# Mutating a minibinder against lumazine synthase

The starting design is a 64-residue minibinder that rests mainly its fourth strand and its helix against helices of the target, 6,7-dimethyl-8-ribityllumazine synthase from Pyrobaculum neutrophilum.

Starting design: VKYLFKYEDDDGLELYVMPKKDGRYVLEIWHKGVLKLDVYFDSEEEAVEQAKLFKKPWEEDRRV

Target: MVRLALVVAEFNYDITSLMLQKAIEHARFLGAEVTYVVKVPGVYDIPMVLKDVVAKSDVDAVATLGAVIQGATKHDELVAQQAARKILDIAVEVDKPITLGIIGHGANRMQALERVEEYARRAVEAAVKLARRKKLLKDAKYSGATVYVE

Predicted starting complex, target first:
Amino acid sequence: MVRLALVVAEFNYDITSLMLQKAIEHARFLGAEVTYVVKVPGVYDIPMVLKDVVAKSDVDAVATLGAVIQGATKHDELVAQQAARKILDIAVEVDKPITLGIIGHGANRMQALERVEEYARRAVEAAVKLARRKKLLKDAKYSGATVYVE
Amino acid sequence: VKYLFKYEDDDGLELYVMPKKDGRYVLEIWHKGVLKLDVYFDSEEEAVEQAKLFKKPWEEDRRV
């Protein structure tokens, strides 16, 4: 059973709290257990906690959840892009999957609402699937035929 | 239908909380007659608190 941590930004919490509920729902559907929900003030603050979260022995994967909407400026877009890049850098550095579920720039509140389920579910599904596939790959052996890790 | 929470405004936002037969509670968020999202909760309190948060986000949001 994959043990999933969720890191959720409080900025635009009316949207991100709905993302959190959809993420918990989808983790349950996939047969994963949500062990931690870590709330951070904003999307830019997500990278600050990632290494501490993955260091937990009861965490196999992390999905990150956030939204940058309502009066997004060039600054807000740059913040979201820099956060996403840093999250990916950390994900490659550590031995546990970390995935992105960040509703981006240009979405008004109602457009963001339409994307809540998709973004939350995709981030959780990717995190759970990657955790399973990393284990399968670790145990896989090539013996003359193509091995599918799926 | 028995609404545990109901809110409608002049911008077309509609929020409904209802019990479900399976013992869960659904929050439905509608805009201009279109269902935008439904979300399920294990308790009435959680569903109603989520509806209130969406109704008045700036009371609970930190803004840059």

From the strand, binder Leu37 reaches target Leu18, Lys22, Leu113 and Val116, while binder Lys36 and Asp38 form salt bridges with target Glu114 and Lys22, respectively. From the helix, binder Phe54 lies among target Asp14, Leu18, Arg109, Met110 and Leu113.

Nothing here is measured: all structures and effects on binding are model predictions. Each candidate is made from the best design so far and compared with it.

## Tryptophan in place of Phe54

Problem: What does a larger aromatic ring do at this helix position?

Solution: The predicted effect is neutral, so phenylalanine stays. Tryptophan keeps the same partners and adds target Ile15, but the extra contact brings no evident gain.

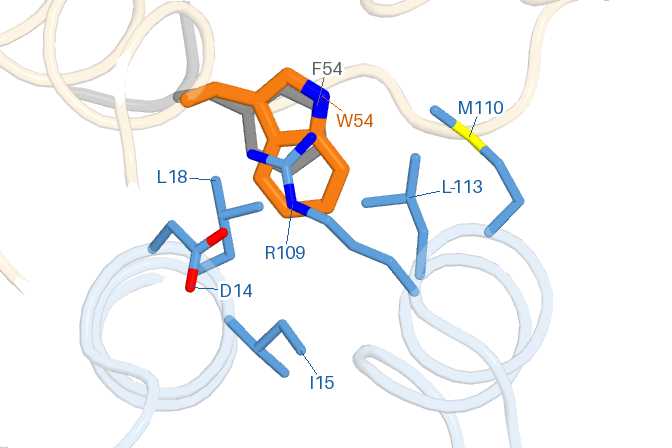
Tryptophan (orange) in place of Phe54 (gray), with target residues including Ile15, Arg109 and Leu113 in blue. These views use one predicted model apiece and draw its polar contacts as dashes; only those that persist from model to model count as bonds in the text.

## Alanine in place of Pro57

Problem: How does the design fare with alanine replacing this helix proline?

Solution: The mutation is computed to be strongly favorable and is carried forward. Ala57 touches target Asp14 as well as Arg109. Binder Trp58 gains target Met110, and binder Asp61 forms a salt bridge with Arg109, although binder Phe54 leaves target Asp14 and Leu18. Proline cannot donate a backbone hydrogen bond, so removing it may let the helix settle against the target.

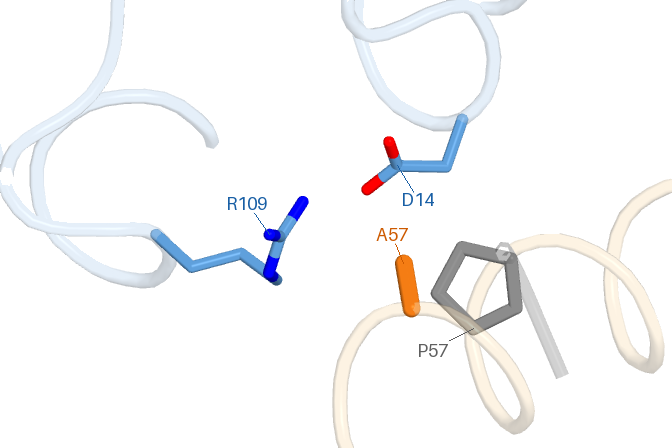
Alanine in place of Pro57, with target Asp14 and Arg109.

## Alanine in place of Leu37

Problem: What follows from trimming this strand side chain to a methyl group?

Solution: It is expected to hurt, and leucine stays. Alanine retains target Leu113 but no longer reaches Leu18, Lys22 or Val116, probably leaving a largely nonpolar patch uncovered.

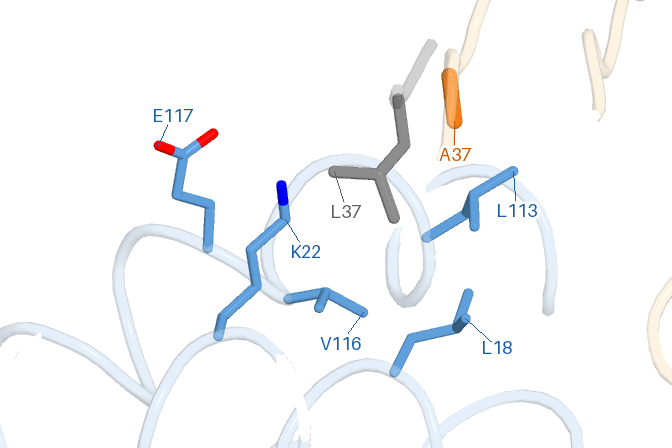
Alanine in place of Leu37, with target Leu18, Lys22, Leu113 and Val116.

## Phenylalanine in place of Trp58

Problem: Does ring size matter at this point on the helix?

Solution: The predicted effect is negative, so tryptophan remains. Both rings touch target Met110. The larger may cover it better, but the contacts alone do not explain the difference.

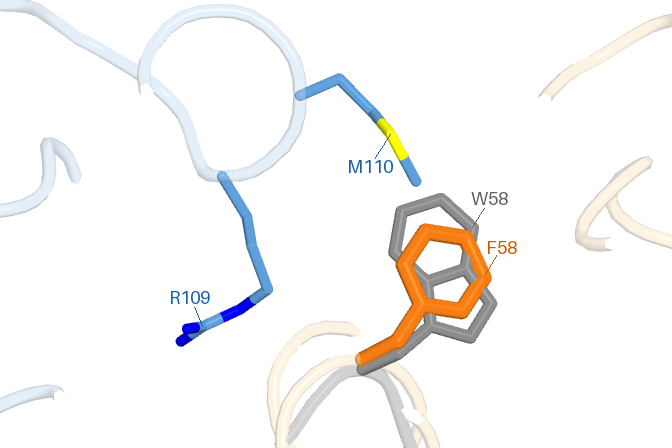
Phenylalanine in place of Trp58, beside target Arg109 and Met110.

## Leucine in place of Phe54

Problem: Can a branched nonpolar side chain stand in for this ring?

Solution: The candidate is computed to be unfavorable and is dropped. Leucine keeps target Leu113 and gains Asp14 but loses Arg109 and Met110, whose long side chains may prefer a flat aromatic face.

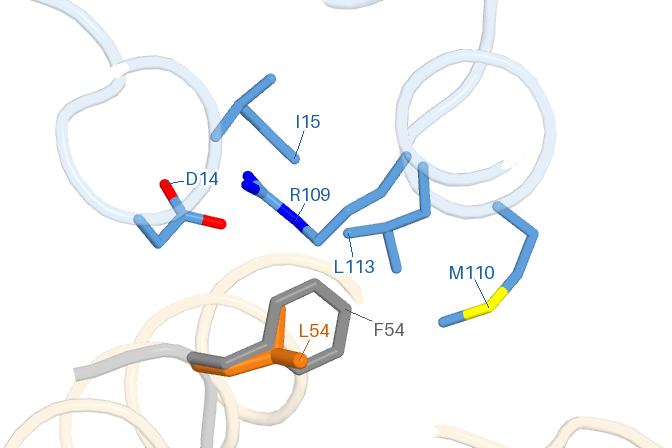
Leucine in place of Phe54, with target Asp14, Arg109, Met110 and Leu113.

## Tyrosine in place of Val39, asparagine in place of Leu53

Problem: What happens when both strand and helix receive side chains that can form hydrogen bonds?

Solution: The pair is expected to hurt greatly, and neither is kept. Tyr39 retains valine's contacts with target Leu18 and Gln21, adds Lys22, and hydrogen-bonds to Gln21 and Glu25. Asn53 only grazes target Asp14, whereas leucine lies against both Tyr13 and Asp14. Lost helix packing or a crowded strand could be responsible; the two cannot be separated here.

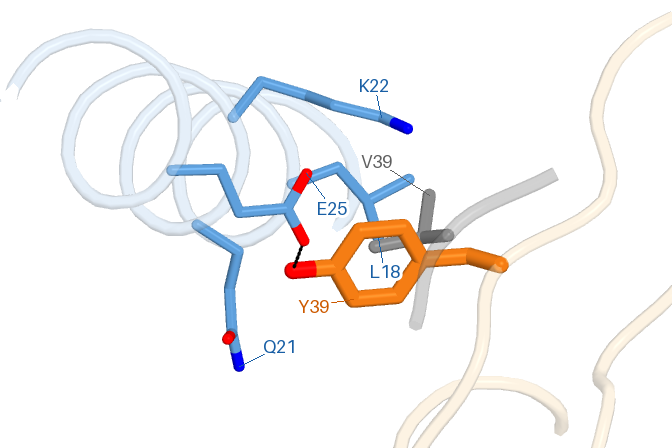
Tyrosine in place of Val39, with target Leu18, Gln21, Lys22 and Glu25.

## Tryptophan in place of Phe54, with Ala57 present

Problem: How does the larger ring fare in the altered helix?

Solution: The predicted effect is now negative, and phenylalanine stays. Tryptophan keeps target Arg109, Met110 and Leu113 and adds Asp14, but binder Ala57 loses Arg109 and binder Phe41 loses target Gln21. The altered helix may leave less room for a ring that the starting design tolerates.

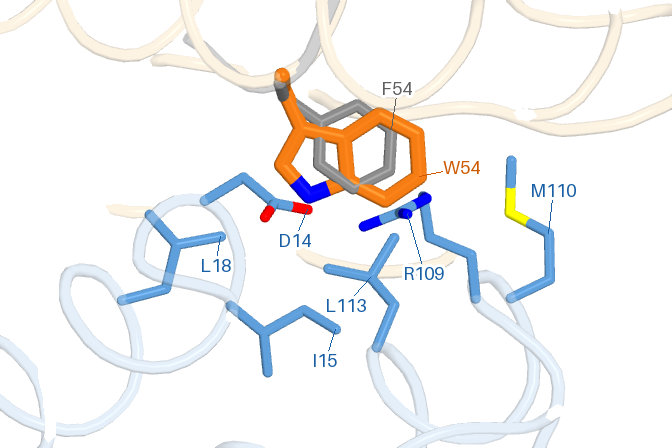
Tryptophan in place of Phe54, among target Asp14, Arg109, Met110 and Leu113.

## Asparagine in place of Leu37

Problem: Does a polar side chain of similar size suit this strand position?

Solution: It is computed to be unfavorable and is set aside. Asparagine touches target Leu113 and hydrogen-bonds to its backbone but, like alanine, loses Leu18, Lys22 and Val116. The bond apparently cannot replace that packing.

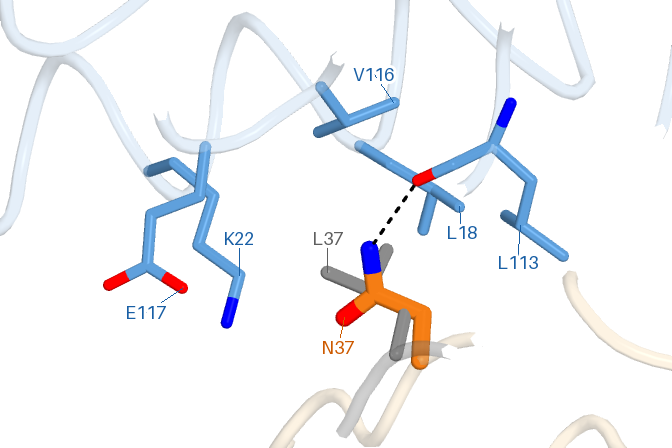
Asparagine in place of Leu37, with target Leu18, Lys22, Leu113 and Val116.

## Tyrosine in place of Phe41

Problem: What does adding a hydroxyl to this strand ring do?

Solution: It is expected to help, and the candidate becomes the best design so far. Either ring rests against target Gln21. A more polar ring may suit that amide, but no new contact accounts for the gain.

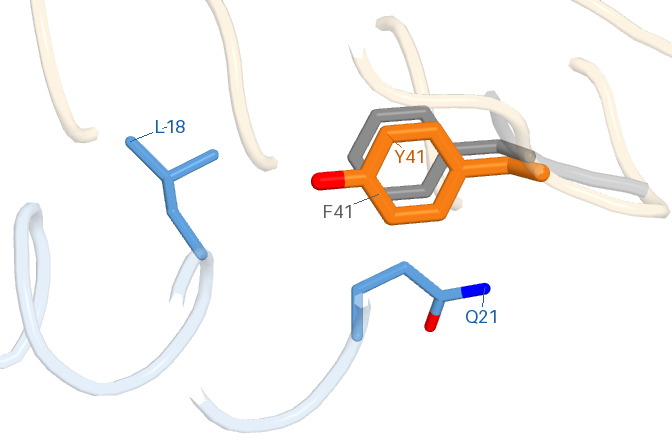
Tyrosine in place of Phe41, near target Leu18 and Gln21.

## Arginine in place of Asp42

Problem: Does reversing a charge in the loop after the strand matter?

Solution: The predicted effect is negligible, and aspartate stays. Neither side chain makes lasting contact with the target in this comparison.

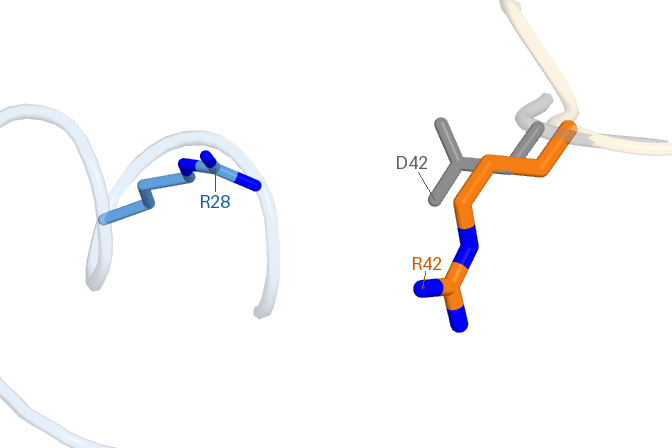
Arginine in place of Asp42, with target Arg28.

## Glutamate in place of Lys2

Problem: What does a charge reversal near the binder's amino terminus do?

Solution: It is computed to be neutral and is not adopted. This loop position lies away from the target, and the contact shifts elsewhere appear to matter little.

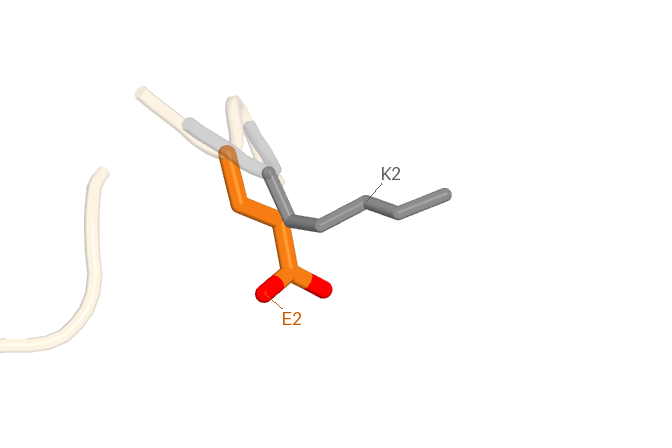
Glutamate in place of Lys2, with no target residue near enough to draw.

## Glutamate in place of Val34, asparagine in place of Gln50

Problem: How does a new charge on the strand combine with a shorter amide on the helix?

Solution: The predicted effect is slightly positive, and both mutations are carried forward. Asn50 preserves glutamine's hydrogen bond to target Ser17, while binder position 34 has no stable target partner before or after. The contacts do not explain the small gain, and neither mutation can be credited alone.

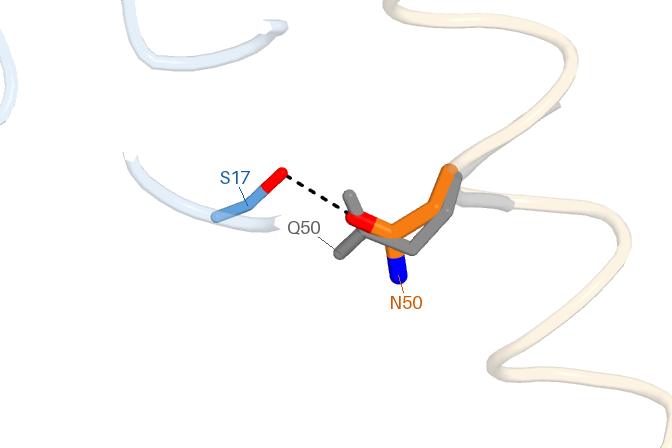
Asparagine in place of Gln50, beside target Ser17.

## Methionine in place of Leu27

Problem: What does a longer, flexible side chain do on the third strand?

Solution: It is expected to hurt, so leucine remains. Methionine lies against target Leu18, which leucine only brushes. However, binder Lys36 and Leu37 lose target Leu113, and binder Tyr40 loses its backbone hydrogen bond to target Gln21. The added reach may displace the fourth strand.

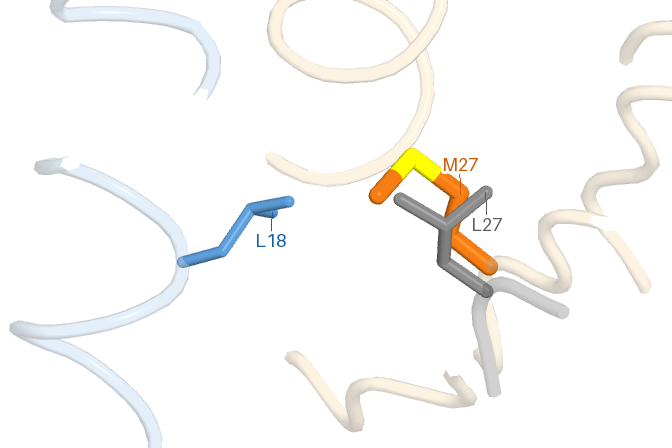
Methionine in place of Leu27, with target Leu18.

## Tyrosine in place of Lys36, methionine in place of Phe54

Problem: What if the strand gains a ring while the helix trades one for a flexible chain?

Solution: The pair is computed to be strongly unfavorable and is discarded. Tyr36 touches target Met110, Leu113 and Glu114 but cannot form lysine's salt bridge with Glu114. Met54 gains target Asp14 and loses Met110, and binder Leu37 loses target Lys22 and Leu113. Either mutation, or both, could cause the decline.

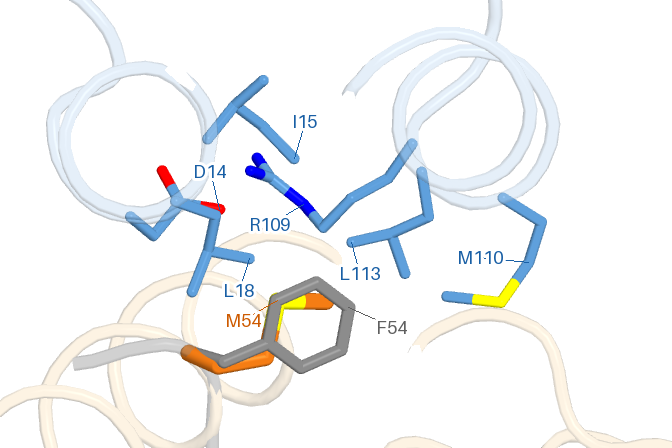
Methionine in place of Phe54, with target Asp14, Arg109, Met110 and Leu113.

## Valine in place of Ile29

Problem: Does shortening this third-strand side chain make a difference?

Solution: The predicted effect is about neutral, and isoleucine stays. Valine still reaches target Leu113. Salt bridges appear from binder Asp38 to target Lys22 and from binder Asp42 to target Arg28, without an overall benefit.

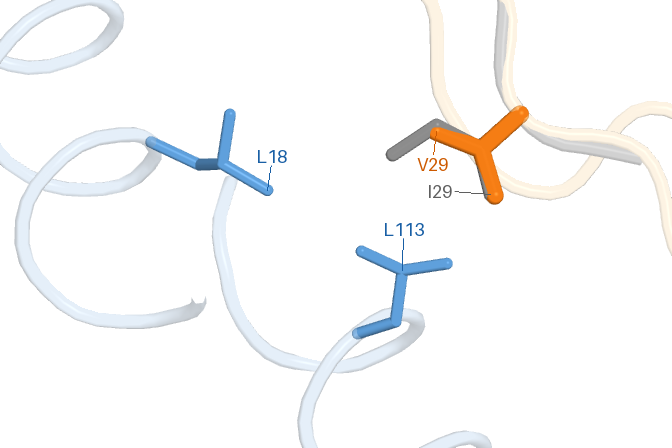
Valine in place of Ile29, near target Leu18 and Leu113.

## Lysine in place of Phe54

Problem: How does a positive charge fare at this helix position?

Solution: It is expected to hurt greatly and is not kept. Lysine forms a salt bridge with target Asp14 and still touches Leu113, but gives up the ring's packing against Arg109 and Met110. Its charge also sits near Arg109, so repulsion probably adds to the cost.

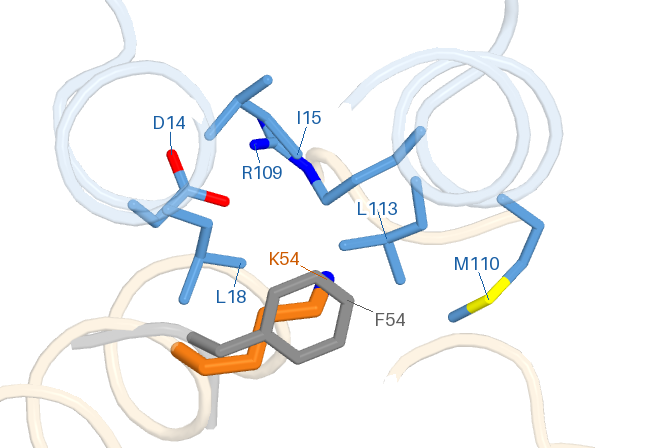
Lysine in place of Phe54, among target Asp14, Arg109, Met110 and Leu113.

## The resulting design

The best design overall has glutamate in place of Val34, tyrosine in place of Phe41, asparagine in place of Gln50 and alanine in place of Pro57. Together these are computed to be strongly favorable relative to the start, and the interface is predicted with confidence.

Final sequence: VKYLFKYEDDDGLELYVMPKKDGRYVLEIWHKGELKLDVYYDSEEEAVENAKLFKKAWEEDRRV

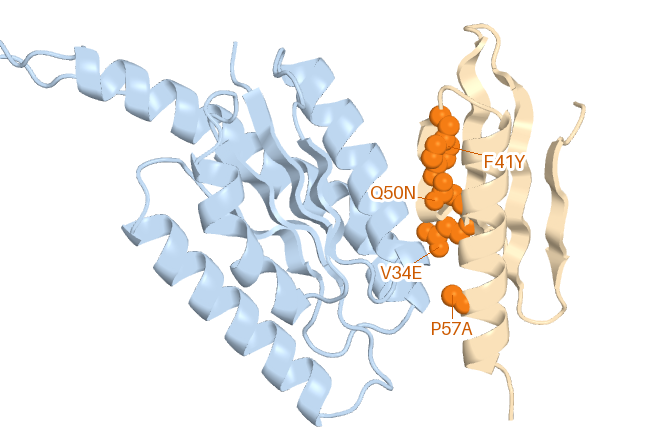
The final complex, with the target pale blue, the binder pale orange and the mutated side chains as orange spheres.

## What this target wants

On the binder's helix, the predictions favor alanine over proline at 57, the largest single gain. They also favor phenylalanine at 54 against target Arg109, Met110 and Leu113, and tryptophan at 58 against Met110. On the fourth strand, they favor nonpolar leucine at 37, spanning target Leu18, Leu113 and Val116, and tyrosine at 41 beside target Gln21.

The favored design also keeps binder Lys36 and Asp61 opposite complementary charges, an amide at 50 beside target Ser17, and nonpolar residues at binder positions 39 and 53, though none of these is tested alone.

The predictions argue against small or polar residues at 37, against leucine, lysine or (with Ala57) tryptophan at 54, and against methionine at 27. They generally disfavor gaining a hydrogen bond or salt bridge at the expense of existing nonpolar packing.